# Side-chain substitutions in a minibinder against a SnoaL-like polyketide cyclase

The target is a bacterial SnoaL-like polyketide cyclase.

Target sequence: MSDDQKIQANVALAREYVEKVFNDHRPDLAVDYVTPDVRWHGGTLGTVEGADDVTGLLTAFIGGLDGLHAVEQDIIANEDTVVLRLVVTATHSSDLLGIPKTGLPLRWDAIDVYRIRDGKISEEWAADDLAAFLDQLDVVELPWKA

Starting binder sequence: MTPEERAELFKKVLKIIKEEYGGDPEELIEELEEKEKNGTITEEEEFELFTARFAKNNPKLVPFFQ

This is the structural model for those sequences.
């Protein structure tokens, strides 16, 4: 497979992962896109290891966010990495991240870095704008918004 | 199960672990693994086992989804 064909395959994999798992609300399908030993890094949320536990994390997250939908803004890729810049919308529909259900609409920016090995996601760095997320739910006061 | 049913069952099982198992998923795991071994586990119970294992492996995340 040429380097260009590999990059195109990586792009297709990442796009399908976002579409099927997140936008179609099928976290149970995550096991088809990740390696068995996948590592997920969520910053202050910590690291989750293994396809089953990543699937569990996604099940909880997607299940608490009705209508979760991610719209691709940019994509950058090479032979082993895809970076997606996304705008995400949802409704805060369940107790989530230690915050009781609010029913409020949410919109935030996310940047996801996917490392790809053997045609599957082996590692992910999820950089969601959690400050915006928390601010919209009235659980923080951002110092620059006084 | 539908994605909505899976999400609801996930939250329900985490709540059951907290309220009925003292926050410790080990006994629930053992009960469900026995059913798995005996071939009596249902599809719903397989997802319950999956959820309980998540809780065992990621205890610091469980409060976030209860």
């Amino acid at each position: 497979m040429s380097d260009d064909q590999k990059i195109q395959a990586n792009v297709a994999l990442a796009r399908e992962y976002v579409e099927k798992v997140f936008n179609d609300h099928r976290p149970d399908l995550a096991v088809d896109y990740v390696t068995p030993d996948v590592r997920w890094h969520g910053g202050t949320l910590g690291t989750v290891e293994g396809a089953d536990d990543v699937t569990g994390l996604l099940t909880a997250f997607i299940g608490g966010l009705d209508g979760l939908h991610a719209v691709e803004q940019d994509i950058i890729a090479n032979e082993d990495t895809v970076v997606l810049r996304l705008v995400v919308t949802a409704t805060h529909s369940s107790d989530l991240l230690g915050i009781p259900k609010t029913g409020l609409p949410l919109r935030w920016d996310a940047i996801d870095v996917y490392r790809i090995r053997d045609g599957k996601i082996s590692e992910e760095w999820a950089a969601d704008d959690l400050a915006a997320f928390l601010d919209q739910l009235d659980v923080v006061e951002l110092p620059w918004k006084a | 199960m539908t994605p909505e049913e899976r999400a609801e069952l996930f939250k329900k099982v985490l709540k059951i672990i907290k309220e009925e198992y003292g926050g410790d998923p080990e006994e629930l795991i053992e009960e469900l693994e026995e059913k798995e071994k005996n071939g009596t586990i249902t599809e719903e119970e397989e997802f319950e086992l999956f959820t309980a294992r998540f809780a065992k492996n990621n205890p610091k995340l469980v409060p976030f989804f209860q």

All structures here are predicted, and effects on binding are computed from their interfaces rather than measured.

## Contacts around target Leu97 and Asp53

The first step, F64N in binder helix 4, weakens the modelled interaction. Phe64 rests against target Leu45 and Leu97 and shares a backbone hydrogen bond with Leu97. The variant has no reliable placement, suggesting that a small polar amide is a poor partner for these leucines.

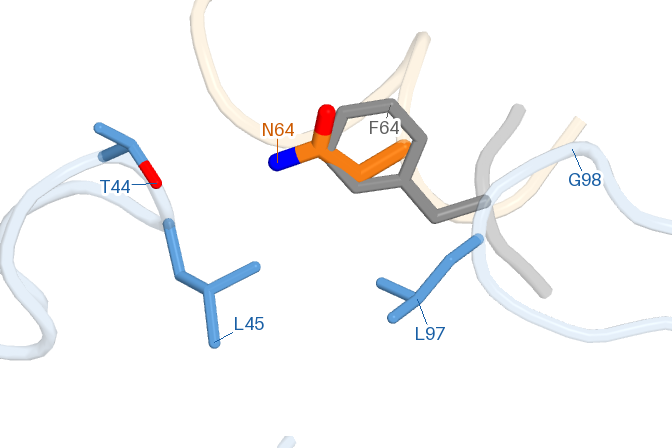
F64N beside target Leu45 and Leu97, with the old side chain in gray, the new one in orange and target residues in blue. Here and below, any dashes link polar atoms that lie close in one sampled model; the text follows the consensus of the predictions, so the two can differ.

With N57L in helix 3, the modelled interaction also gets weaker. Binder Asn57 lies against target Asp53 and hydrogen-bonds to it. Leucine cannot donate that bond and would bring hydrocarbon next to a carboxylate, which may explain why the binding pose becomes uncertain.

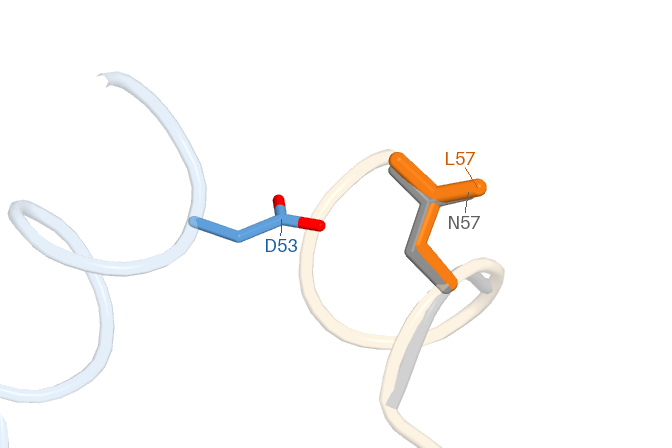
N57L, laid onto the earlier design's pose, near target Asp53.

Pairing R6Y with A7K in helix 1 gives a weaker modelled interaction. Binder Arg6 only grazes target Asp28 and Thr59, whereas Ala7 sits against target Gly63. Lysine may be too long for so close an approach, but no dependable pose emerges and the two effects cannot be separated.

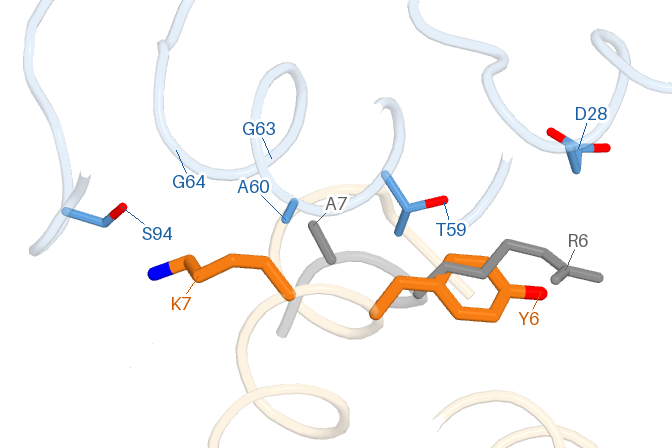
R6Y and A7K with target Asp28, Thr59 and Gly63.

The next step combines N57D and F64E, and the modelled interaction weakens. The complex is no longer predicted with confidence, and either acid could be responsible. Asp57 would face the like charge of target Asp53, while Glu64 would replace a nonpolar contact with target Leu45 and Leu97.

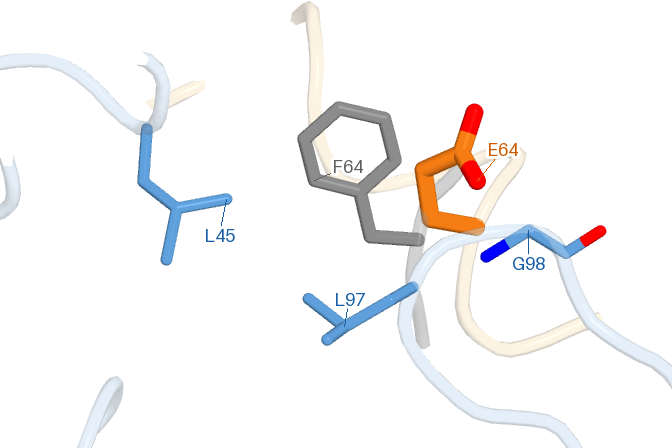
F64E, superimposed on the earlier pose, beside target Leu45, Leu97 and Gly98.

## The target helix around Gly56 and Ala60

F10V and N57K together weaken the modelled interaction. In binder helix 1, Phe10 covers target Gly56, Thr59 and Ala60, a surface that valine probably cannot span. Lys57 could in principle replace the asparagine's hydrogen bond with a salt bridge to target Asp53, but there is no trustworthy pose to support this.

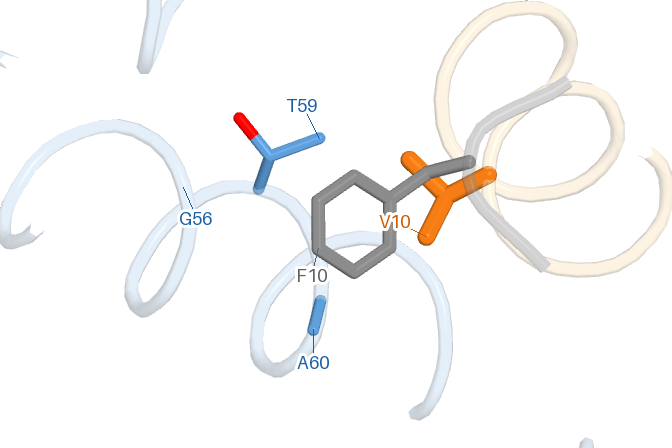
F10V with target Gly56, Thr59 and Ala60.

A weaker modelled interaction also follows F50R with N58D. Binder Phe50, in helix 3, contacts target Asp52, Thr55 and Gly56, and Asn58, in the following loop, hydrogen-bonds to target Asp53. Repulsion between the new aspartate and Asp53 is one possible reason for the variant's uncertain placement, although neither substitution is isolated.

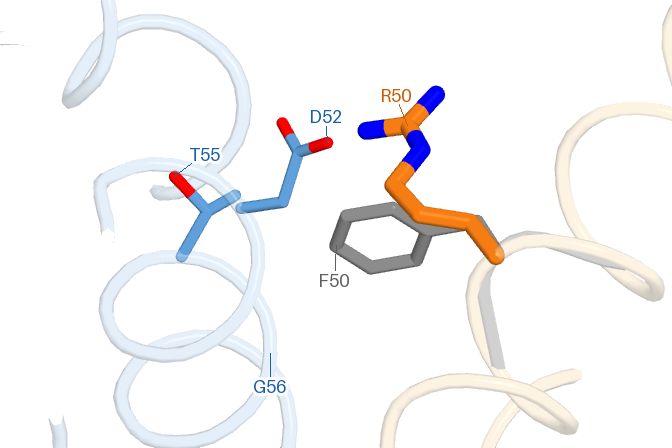
F50R, overlaid on the earlier pose, near target Asp52, Thr55 and Gly56.

When F50L and F54R are made together in helix 3, the modelled interaction gets weaker. Both original rings touch target Gly56, and Phe54 also lies against target Asp53 and Leu57. Glycine leaves room for flat rings to approach a helix closely. Leucine and charged arginine may cover this patch less well, though no firm pose shows their contacts.

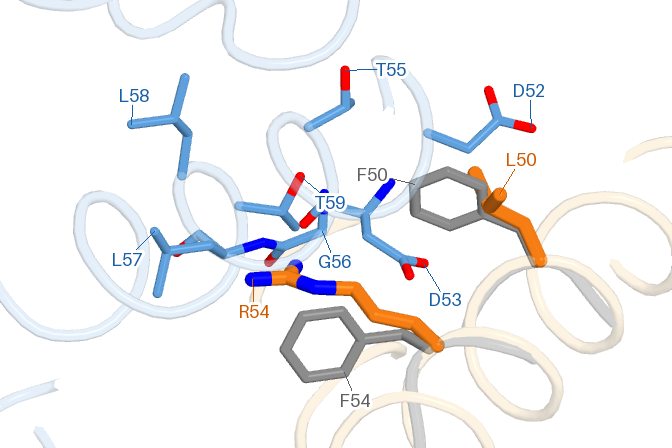
F50L and F54R, placed on the earlier pose, with target Asp52, Asp53, Gly56 and Leu57.

Combining R6Y with N58R weakens the modelled interaction. Binder Arg6 has only marginal contacts to lose, whereas Asn58 hydrogen-bonds to target Asp53. Arginine complements that charge but may be too long to preserve the geometry, an inference that the ill-defined complex cannot confirm.

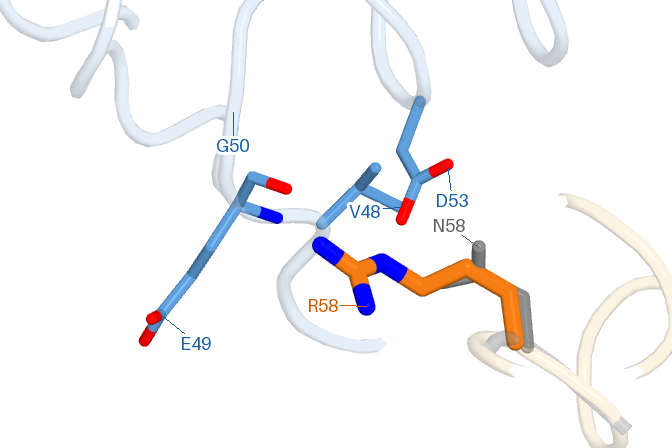
N58R, laid onto the earlier pose, near target Val48, Glu49 and Asp53.

The step introducing A7N and F65W leaves the modelled interaction weaker. Binder Phe65, in helix 4, nestles among target Leu57, Ala60, Phe61 and Leu96, while Ala7 meets target Gly63. Both replacements are larger, so crowding at either site could explain the lack of a reliable pose.

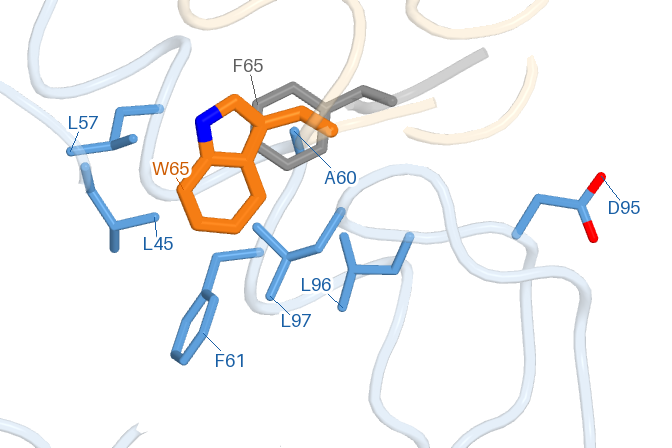
F65W among target Leu57, Ala60, Phe61 and Leu96.

## The rim at target His25 and Ser94, and neighbouring contacts

With P3G, near the start of helix 1, the modelled interaction is essentially unchanged. Binder Pro3 touches target His25, whereas glycine keeps no consistent contact, so the proline appears to contribute little. The substitution is not retained, and the starting sequence remains the best design so far.

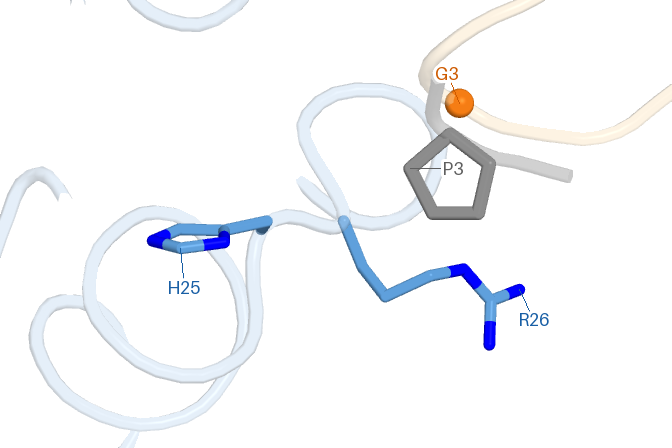
P3G near target His25 and Arg26.

K11R accompanied by F54H makes the modelled interaction weaker. Binder Lys11, in helix 1, hydrogen-bonds to target Ser94, and Phe54 covers target Asp53, Gly56 and Leu57. Arginine alters the donor geometry, and histidine offers a smaller, more polar ring. Either might account for the unsettled pose.

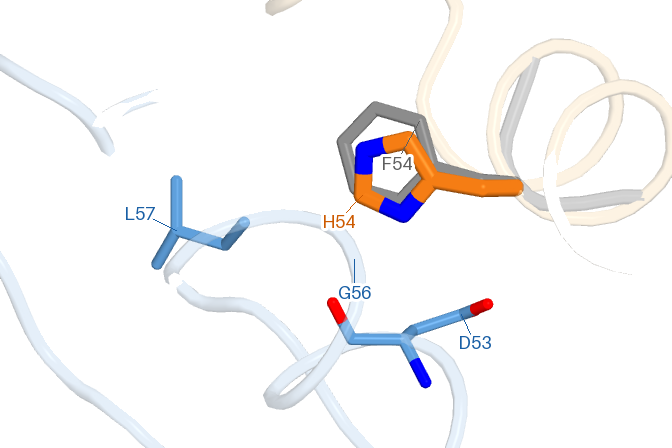
F54H, superimposed on the earlier pose, with target Asp53, Gly56 and Leu57.

After A7M and K60R, the modelled interaction is again weaker. Binder Lys60, in helix 4, scarcely reaches target Leu45, while Ala7 fits against target Gly63. The variant cannot be placed with confidence. Three larger residues at position 7 have now accompanied losses, which hints at limited room, but each came with a second substitution.

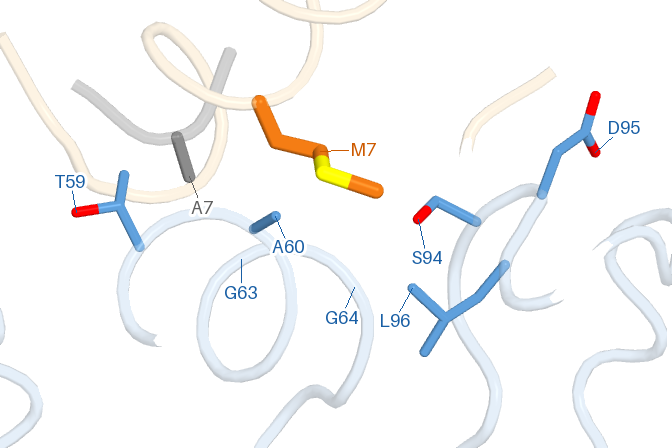
A7M near target Ala60, Gly63 and Ser94.

## The surface from target Leu45 to Ala60

The pair N58R and F64I weakens the modelled interaction. It replaces both an amide bonded to target Asp53 and the ring lying on target Leu45 and Leu97, and no convincing pose remains. Isoleucine is nonpolar but branches near the backbone and may fit poorly, although Arg58 alone could explain the loss.

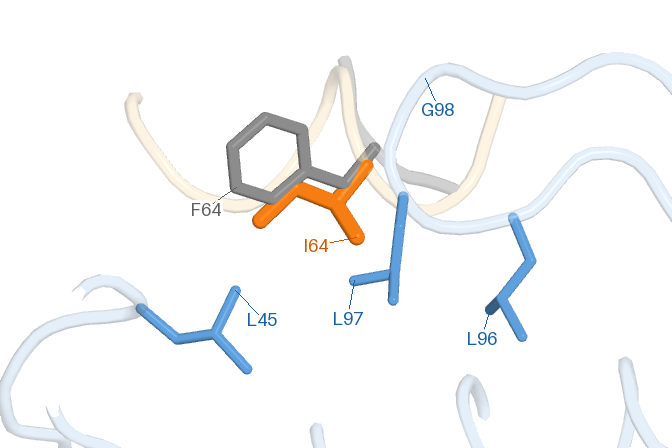
F64I, overlaid on the earlier pose, beside target Leu45, Leu96 and Leu97.

On its own, N58E yields a weaker modelled interaction. Glutamate exchanges a hydrogen-bond donor to target Asp53 for a like charge, and the binder's placement becomes doubtful. Together with the aspartate and arginine variants, this suggests that position 58 suits a short, neutral donor.

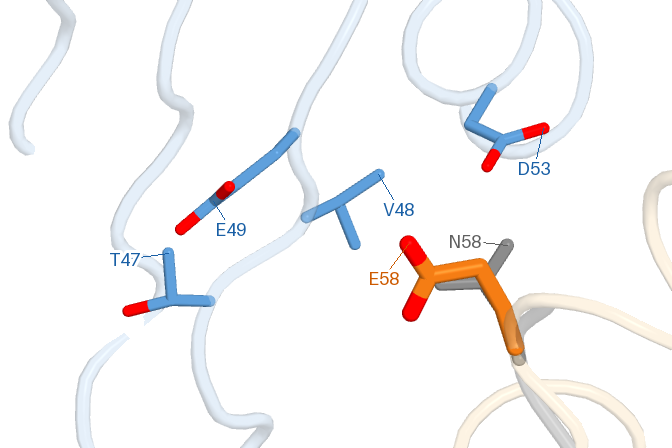
N58E, placed on the earlier pose, near target Val48, Glu49 and Asp53.

The single substitution F54L also weakens the modelled interaction. Leucine preserves the nonpolar character facing target Asp53, Gly56 and Leu57, yet gives no dependable pose. Since the arginine and histidine variants also lose ground, the site probably favors a broad, nonpolar ring.

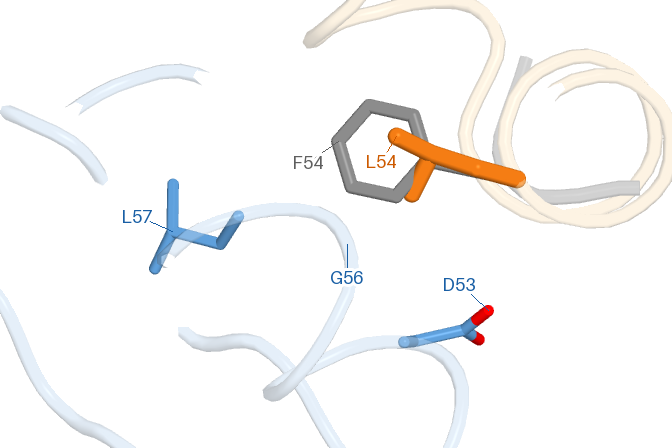
F54L with target Asp53, Gly56 and Leu57.

With F50S and F64M, the modelled interaction gets stronger. Ser50 gives up the ring's contacts with target Asp52, Thr55 and Gly56 and merely brushes Asp53. Flexible, nonpolar Met64 keeps the packing against target Leu45 and Leu97 and the backbone bond to Leu97. These contacts do not explain the gain, and neither substitution can be credited alone. Both are carried forward in the best design so far.

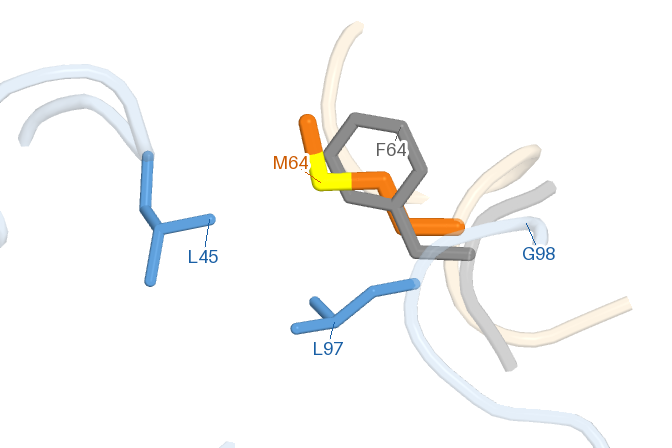
F64M beside target Leu45, Leu97 and Gly98.

Made on this new background, F10I weakens the modelled interaction. Binder Phe10 here contacts target Gly56 and Ala60, whereas isoleucine contacts Thr59 and Ala60. The lost coverage of Gly56 suggests that a shorter, branched side chain cannot match the ring's reach, consistent with the earlier valine variant. Phe10 stays.

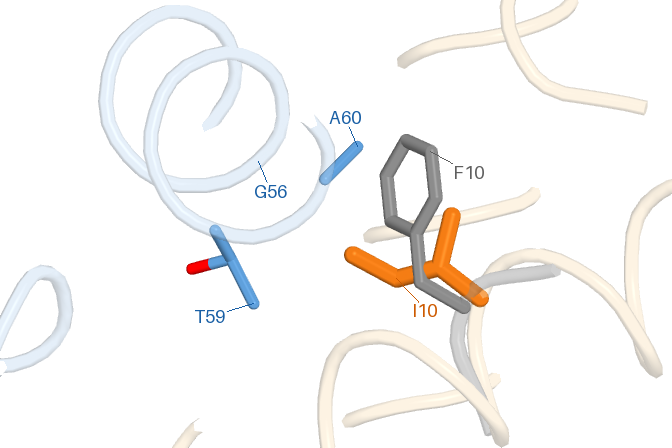
F10I with target Gly56, Thr59 and Ala60.

## The edges at target Thr44 and His25

The next step joins R6Y and M64Y, and the modelled interaction becomes much stronger. Tyr64 retains methionine's contacts with target Leu45 and Leu97, including the backbone bond, and adds hydrogen bonds to the backbone of target Thr44 and Leu45. Its ring suits the leucines, while its hydroxyl can engage polar main-chain atoms.

Binder Tyr6 only skims target Thr59, where arginine grazed both Asp28 and Thr59. Tyr64 is therefore the likelier source of the gain, though it is not tested alone. Elsewhere, binder Ala7 gains contact with target Ala60, and binder Glu4 approaches the like charge of target Asp66. Both tyrosines enter the best design so far.

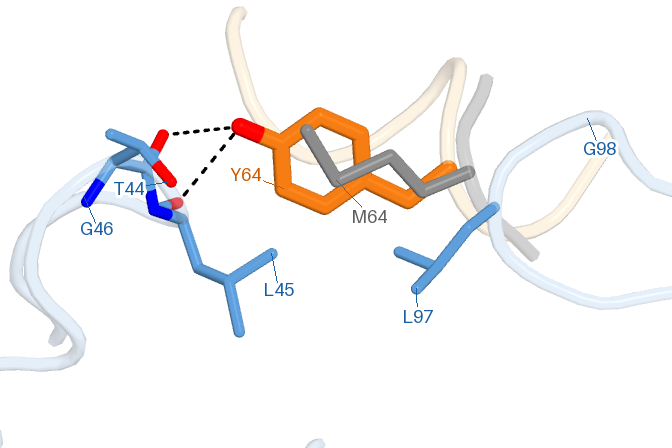
M64Y with target Thr44, Leu45 and Leu97.

Adding P3L strengthens the modelled interaction further. Where proline reaches only target His25, leucine also contacts Pro27, Thr59, Ile62 and Gly63. A longer nonpolar side chain appears to fill surface that proline leaves uncovered, which would also explain why trimming to glycine made little difference. Leu3 is kept.

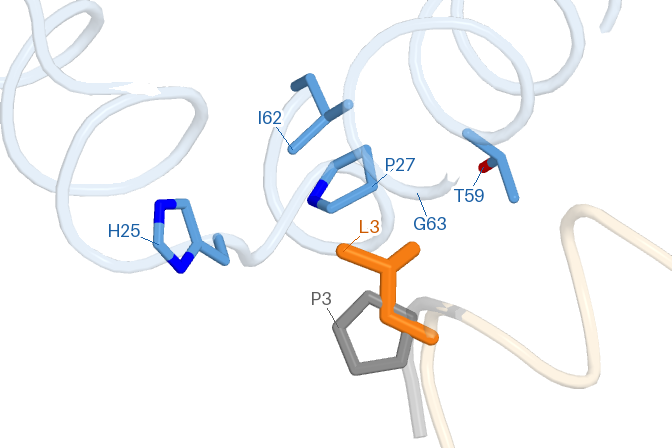
P3L among target His25, Pro27, Thr59, Ile62 and Gly63.

## The interface as a whole

The best design overall carries P3L, R6Y, F50S and F64Y, the last reached by way of methionine. Its interface is confidently predicted, and its modelled interaction is much stronger than that of the starting design.

Final binder sequence: MTLEEYAELFKKVLKIIKEEYGGDPEELIEELEEKEKNGTITEEEEFELSTARFAKNNPKLVPYFQ

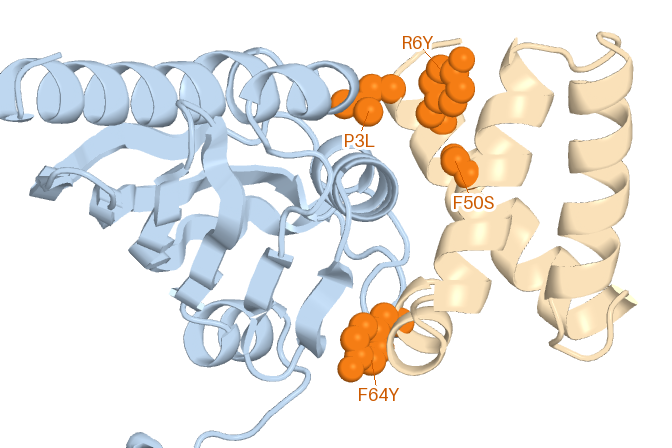
The final complex, with the target in pale blue, the binder in pale orange and side chains that differ from the start as orange spheres.

The predictions favor a binder that covers the target helix with nonpolar rings: Phe10 on target Gly56 and Ala60, Phe54 on target Asp53 and Leu57, and Phe65 among target Leu57, Ala60, Phe61 and Leu96. At one edge, they favor leucine at binder position 3, bridging target His25 and the helix. At the other, they favor tyrosine at position 64, which in the final model lies on target Leu45 and Leu97, hydrogen-bonds to the Thr44 backbone, and makes main-chain bonds with Leu97 and Gly98. Target Asp53 is best served by the neutral donors Asn57 and Asn58, while binder position 50 does not need a ring.

The clearest changes to avoid, each predicted to weaken binding on its own, are isoleucine at binder position 10, leucine at 54 or 57, glutamate at 58 and asparagine at 64. Paired substitutions argue more tentatively against enlarging Ala7 or Phe65, and against other charged residues at positions 54, 57, 58 and 64.